The target is a bacterial (2Fe-2S)-binding protein, or possibly one domain of it. Its site, a patch of strands and neighbouring loops, was addressed by a helical minibinder of 93 residues.

Target sequence: MSWEAICLVSALPVNELQEFMTSDGALVIVMHNALDEIKVYQGLCPHQRRSLADGYLGNNLLTCAAHMWQFDLQNGKGVNGTDCNLASYPTKIDGDQLMIDASAVEANSLW

Starting binder: QEAALRRLSRADLFDYLVLRRLNREVYEYGRRMERAARSPAGPPSPAERERMHDELNQRIRQRGRVRARVKAVYARHRDDPEVAAVLREALDW

A model of the two together, with the target as the first chain:
């Protein structure tokens, strides 16, 4: 396990995606939802190399802007015919720091 | 490409063509949403944005149902490289 801080929880807007880069250069997206849950997923679409932060967010669904592959942000699963899932990152909160463990996570890709 | 498509049944060809159409429709709708966000009259209201997302989601769900049928077509033709390549292009679009 290798925990790293990626942002302050207090700096996260509710119901908006935020993009961060891990210490090893991987992109991640963070969602702080209206139920005060924080979800962290891979930042690049598994279909093709498109930033998911550019996507469309509505009804807890993230739609990649390139080819409209769609993911349920509650669990990262592909929905509505999407054949792949978003990899999720273990998270914990230490004070106001949102921490992730990227050491065991490999982003899903078909590319 | 045309020779490979002739090897599909009429029903399978129809599903392939519908998938291609839906791929284009969802792309074009996404472009429409981007243009609306940059409109000189200002971005869409939250209610308008929600309606646009609902319309896009309808088309994405339709595409998902057709994709499932085309995936079955792909599975039946996986040993035909030309047909498989044409179907993969639409599925991986």

On the target, the strands contributed Tyr56, Leu57, Thr63 and Met68 to Gln70, and the loops contributed His47, Asn59, Ala66, His67 and Asn80 to Asp83. All structures were computer models, and all effects on binding were predicted from them rather than measured. Each mutant was made from the template, meaning the best design so far, and compared with it. Mutations always refer to the binder.

The mutant combining L56E, N57S and I60L, all in helix 3, gave a predicted loss. In the template, Asn57 hydrogen-bonded to target Gln70, Ile60 rested against target Met68 and Gln70, and Leu56 grazed target Tyr56, Thr63 and Met68. The mutant could not be placed reliably. A charge beside that largely nonpolar surface, or a serine too short to reach Gln70, may have been responsible.

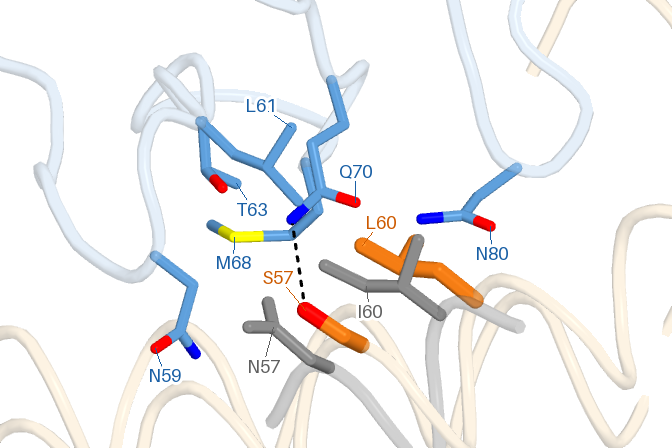
I60L and N57S near target Met68, Gln70 and Asn80, with old side chains in gray, new ones in orange and target residues in blue. Dashes in these pictures mark polar contacts in a single prediction; the text follows the consensus of the predictions, so the two can differ.

With E34A in helix 2 and K71P in helix 3, the modelled interface deteriorated. Glu34 had made a hydrogen bond to target Tyr56, and Lys71 a salt bridge to target Asp83. No dependable pose emerged, but neither replacement side chain can form such bonds, and proline may also have disrupted the helix.

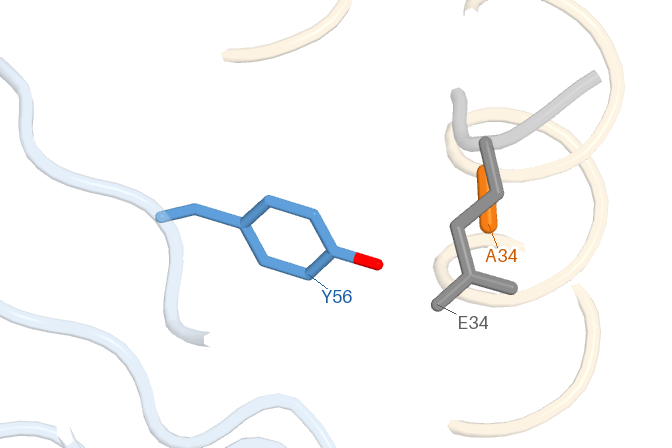
E34A beside target Tyr56.

R49Y, R63W and R67Y, together in helix 3, were expected to reduce affinity. Arg49 had only brushed target Leu57. Arg63, however, had bonded to the backbone of target His67 and Met68, and Arg67 to the backbone of target Gly81 and the carboxylate of Asp83. The mutant's position was uncertain; rigid aromatics were probably poor substitutes for these flexible, charged donors.

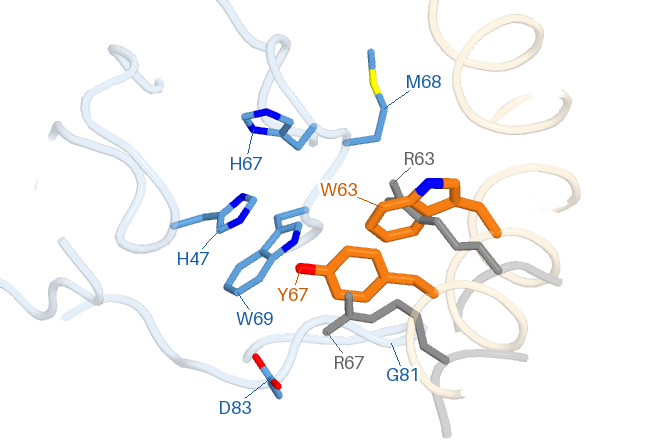
R63W and R67Y near target His67, Met68, Gly81 and Asp83.

Combining Y27M in helix 2 with I60V and R67H in helix 3 produced a predicted gain. Met27 settled against target Ala66 and His67, where tyrosine had made only glancing contact with Ala66 and Met68. Val60 retained target Gln70 but left Met68. Binder His67 gave up the Asp83 salt bridge, yet kept the bond to target Gly81 and packed against that residue. Binder Leu56 also reached target Thr63, while Arg63 lost its contacts. Smaller side chains may have allowed a closer fit, though no mutation could be credited alone. This mutant became the template.

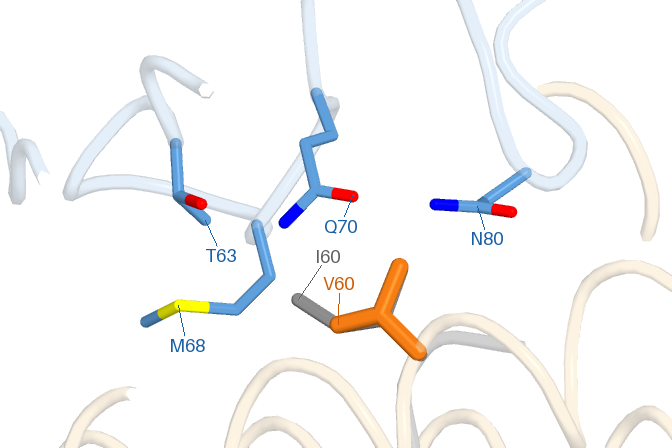
I60V near target Thr63, Met68, Gln70 and Asn80.

G30A, in helix 2, was predicted to diminish binding. Glycine had lain just within reach of target Tyr56 and Met68, and the added methyl group pressed on Met68. Although alanine usually stabilizes a helix, this close approach apparently left little room for a side chain.

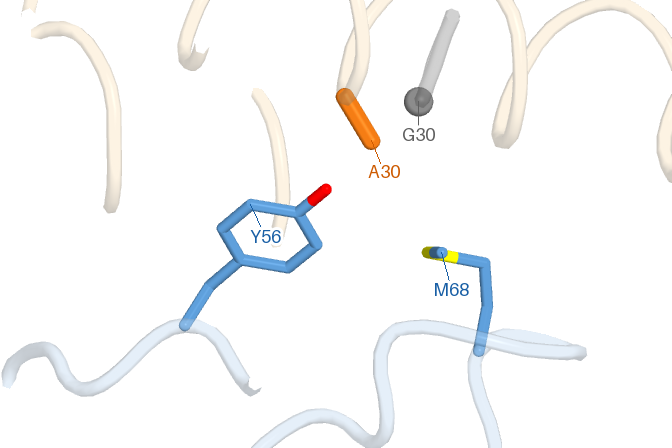
G30A beside target Tyr56 and Met68.

The modelled interaction became much weaker with V26W in helix 2 and H53R in helix 3. Val26 had packed against target Met68, and His53 had hydrogen-bonded to the backbone of target Leu57. Both replacements were larger and could have crowded the interface, but without a credible pose the cause stayed unresolved.

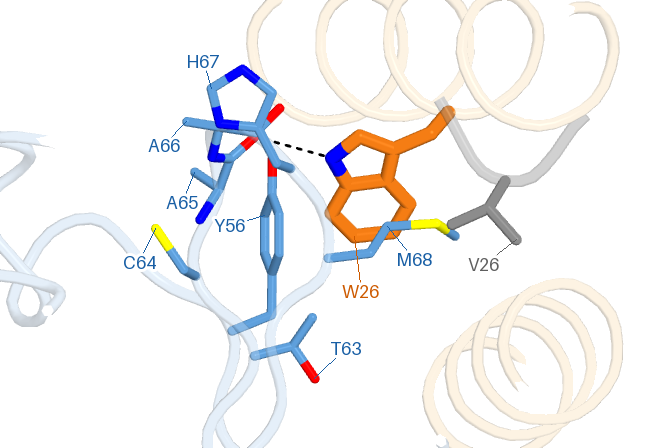
V26W near target Tyr56, Ala66, His67 and Met68.

D92N, in helix 4, left predicted binding essentially unchanged. The hydrogen bond to target His47 came from the binder's backbone and survived, suggesting that the negative charge was dispensable. Elsewhere, binder Leu56 picked up target Met68, while Asp54 lost its bond to target Asn59. The template was kept.

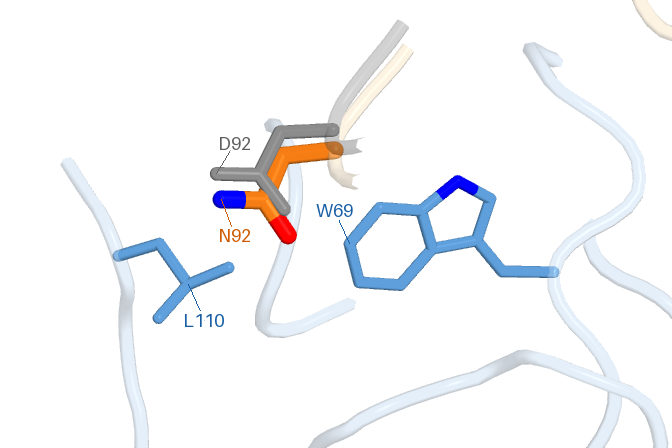
D92N near target Trp69 and Leu110.

A predicted loss followed V60L and H67R in helix 3. Leu60 leaned on target Met68 in place of Gln70. Arg67 kept the Gly81 bond, packed against target Trp69 and restored the Asp83 salt bridge, and binder Arg63 recovered its backbone bonds. Against this, binder Leu56 left target Thr63. The extra polar contacts did not translate into a better result, perhaps because the larger side chains fitted less well.

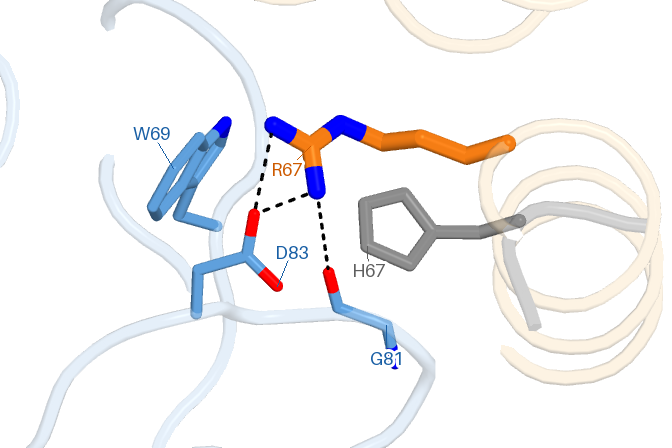
H67R near target Trp69, Gly81 and Asp83.

H53I, in helix 3, was predicted to boost binding greatly. Histidine's hydrogen bond to the backbone of target Leu57 gave way to packing between isoleucine and that leucine. A compact hydrophobic side chain costs less to remove from water than a polar ring, which plausibly explained the benefit, even though binder Met27 slipped off target Ala66. The mutation was carried forward.

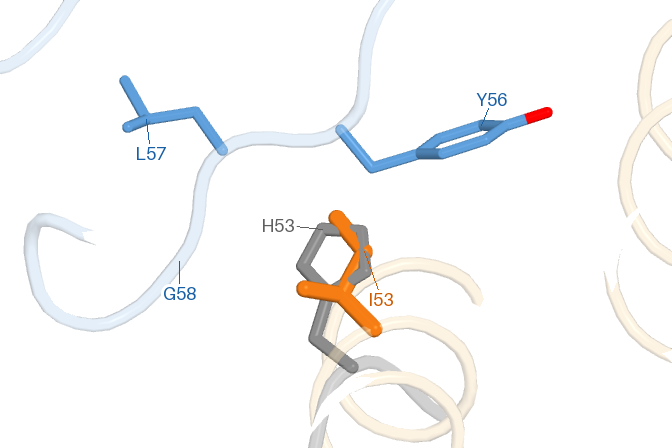
H53I beside target Tyr56, Leu57 and Gly58.

V26I in helix 2, R61K in helix 3 and D92K in helix 4 together weakened the modelled interaction. Positions 26 and 61 still packed against target Met68 and Asn80, respectively, and Met27 regained target Ala66. Asp92 had sat near the like-charged target Asp83, but Lys92 formed no salt bridge and merely skimmed target His47 and Trp69. These contacts offered no clear explanation.

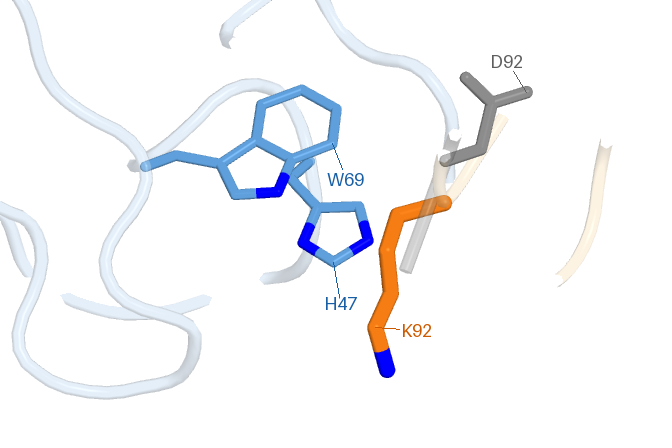
D92K near target His47 and Trp69.

The modelled interface improved with V66A and H77N in helix 3 and W93Y at the C-terminus. Positions 66 and 77 had no lasting contact with the target before or after. Trp93 had rested on target His67, whereas Tyr93 formed a backbone hydrogen bond to target Trp69. Binder Arg63 again bonded to the backbone of target His67 and Met68, and Met27 returned to target Ala66. The smaller terminal ring may have let the binder seat better, although indirect effects of the other mutations were also possible. All three entered the template.

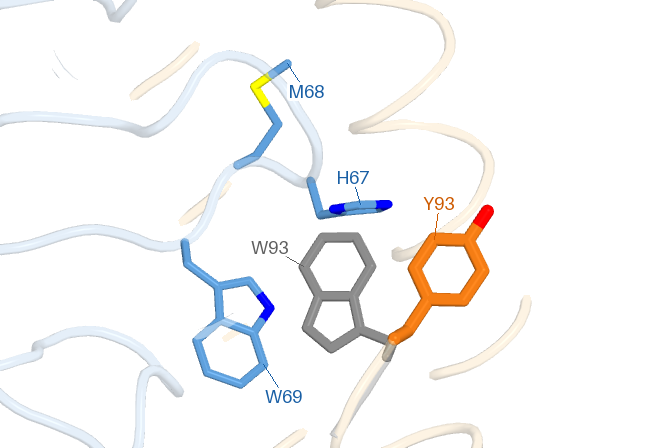
W93Y near target His67, Met68 and Trp69.

M33I, in helix 2, made no appreciable difference to predicted affinity. Isoleucine packed against target Tyr56 as methionine had, so either hydrophobic shape seemed acceptable. Tyr56 also gained hydrogen bonds from binder Gly30 and Glu34 and packing from Ile53, without net benefit. Met33 stayed.

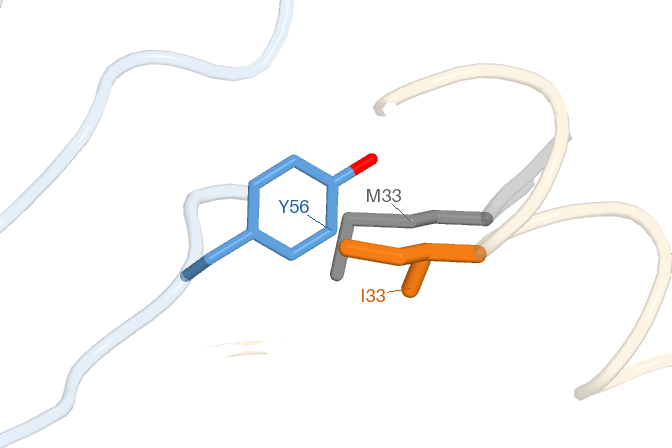
M33I beside target Tyr56.

With R61K alone, in helix 3, the modelled interface held steady, and the mutation was not adopted. Both long, basic side chains lay against target Asn80, suggesting that the guanidinium group was unnecessary. This also pointed to V26I or D92K as the likelier source of the earlier predicted loss.

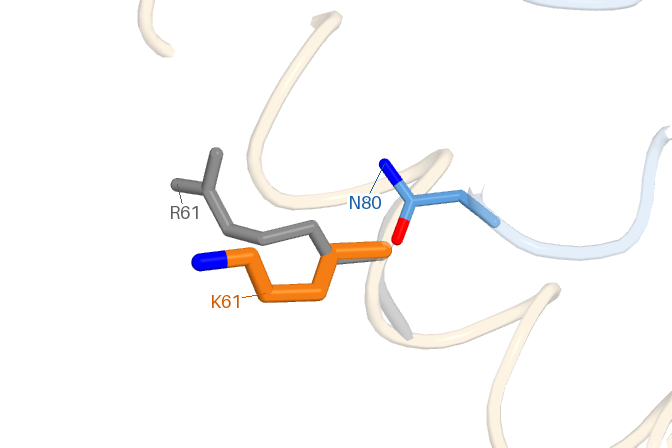
R61K beside target Asn80.

The mutant carrying M27L in helix 2, K71I in helix 3 and D92P in helix 4 was expected to have lower affinity. Leu27 kept target His67 but lost Ala66. Ile71 could not replace the salt bridge to target Asp83, and Pro92 lost the backbone bond to target His47, only grazing Trp69 and Gly81. Binder His67 also released target Gly81. Any of these changes could have contributed.

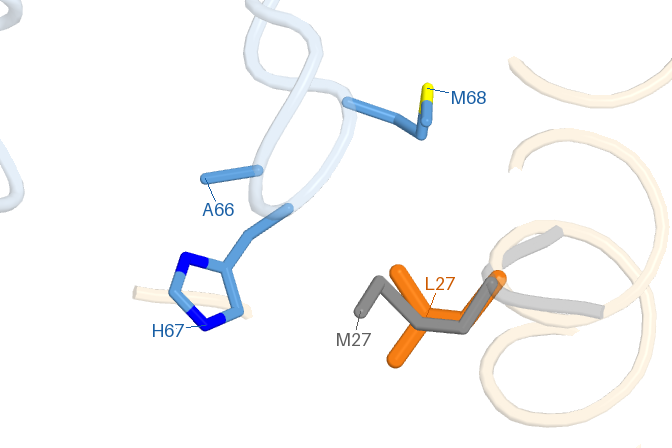
M27L near target Ala66, His67 and Met68.

I53Y, in helix 3, caused a large predicted loss. Where isoleucine had packed on target Leu57, tyrosine spread across target Tyr56, Leu57 and Gly58 and hydrogen-bonded to the backbone of Gly58 and Leu61. Meanwhile, binder Leu56 parted from target Thr63, and Arg61 from target Asn80. The bulky ring probably made its local contacts at the expense of the rest of the helix.

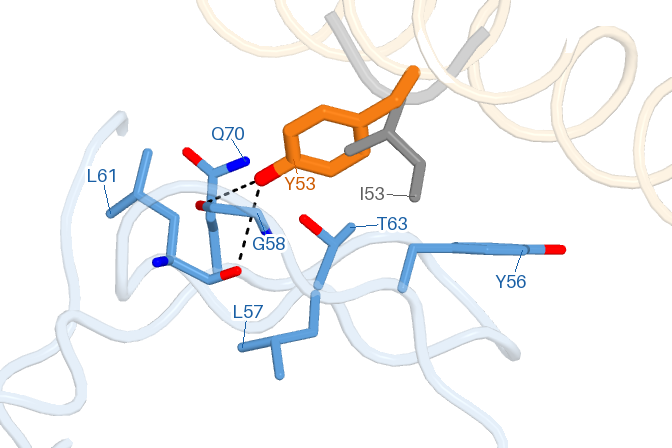
I53Y near target Tyr56, Leu57, Gly58 and Leu61.

E34D in helix 2, with D54L and L56Y in helix 3, was predicted to diminish binding sharply. In the template, Glu34 only just reached target Tyr56, Asp54 hydrogen-bonded to target Asn59, and Leu56 nestled among target Tyr56, Thr63 and Met68. The mutant had no trustworthy pose. Leucine at 54 could not supply that bond, and tyrosine at 56 may have been too large for the space.

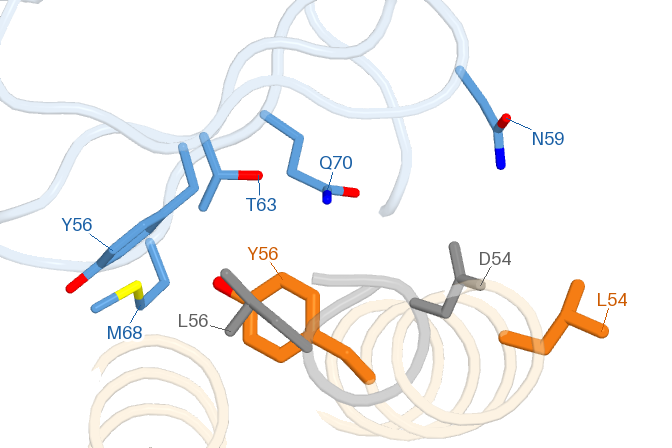
L56Y and D54L near target Tyr56, Asn59, Thr63 and Met68.

The modelled interaction got weaker with H67F in helix 3. Phenylalanine still packed against target Gly81 but could not reproduce histidine's hydrogen bond to its backbone. A small polar ring seemed better suited to this polar loop than a purely hydrophobic one.

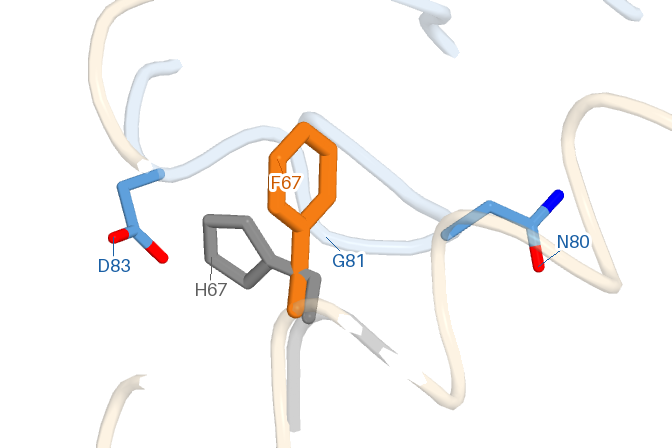
H67F near target Asn80, Gly81 and Asp83.

N23L in helix 2 and D79G in the loop after helix 3 were together expected to enhance affinity. Neither position touched the target consistently, before or after. Binder Arg63 gained a bond to the backbone of target Asn80, and Tyr93 packed on target His67, while binder His67 lost its Gly81 bond. The effect was presumably indirect, as leucine favors helices and glycine eases turns. Both mutations were kept.

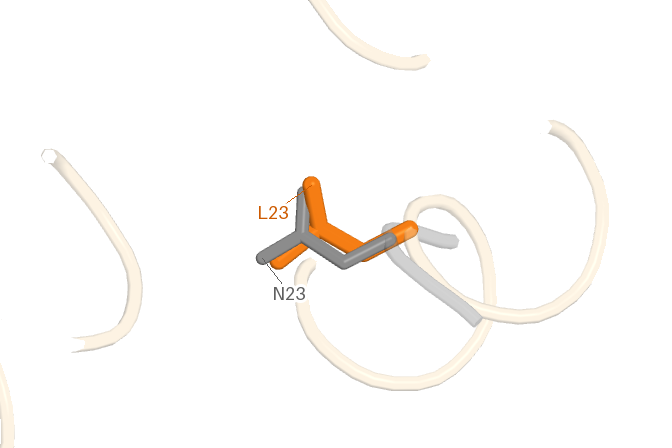
N23L, with no target residue close enough to be drawn.

That mutant was the best overall, with a confidently modelled interface and a large predicted gain over the start. It carried N23L, Y27M, H53I, I60V, V66A, R67H, H77N, D79G and W93Y.

Final binder: QEAALRRLSRADLFDYLVLRRLLREVMEYGRRMERAARSPAGPPSPAERERMIDELNQRVRQRGRAHARVKAVYARNRGDPEVAAVLREALDY

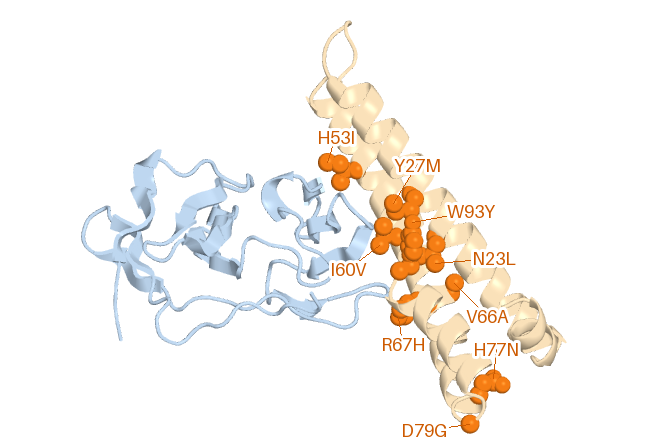
The final complex, with the target in pale blue, the binder in pale orange and side chains differing from the start as orange spheres.

For this target, the predictions favored modestly sized hydrophobic side chains over the strands, most clearly binder Ile53 against target Leu57. The rest of that surface was covered by binder Val26 on target Met68, methionine or isoleucine at 33 on Tyr56, Leu56 on Tyr56 and Thr63, and Val60 on Gln70, with Met27 beside the target's loop residue His67. Glycine was preferred to alanine at binder position 30.

Polar groups served the surrounding contacts. Binder Asp54 and Asn57 bonded to target Asn59 and Gln70, and Arg63 to the backbone of target His67, Met68 and Asn80. Binder His67 lay on target Gly81 and, in the final model, hydrogen-bonded to Asp83, which also paired with binder Lys71. Arginine or lysine suited position 61, and aspartate or asparagine position 92, whose backbone bonded to target His47. Binder Tyr93 engaged target His67 and Trp69. Several of these preferences rested on combined mutations or on the final model alone.

The predictions argued most directly against tyrosine at 53, alanine at 30 and phenylalanine at 67, and more tentatively against large aromatics at 26, 56 and 63, leucine at 60 and proline at 71 or 92. Overall, they favored a close fit without crowding over simply adding contacts.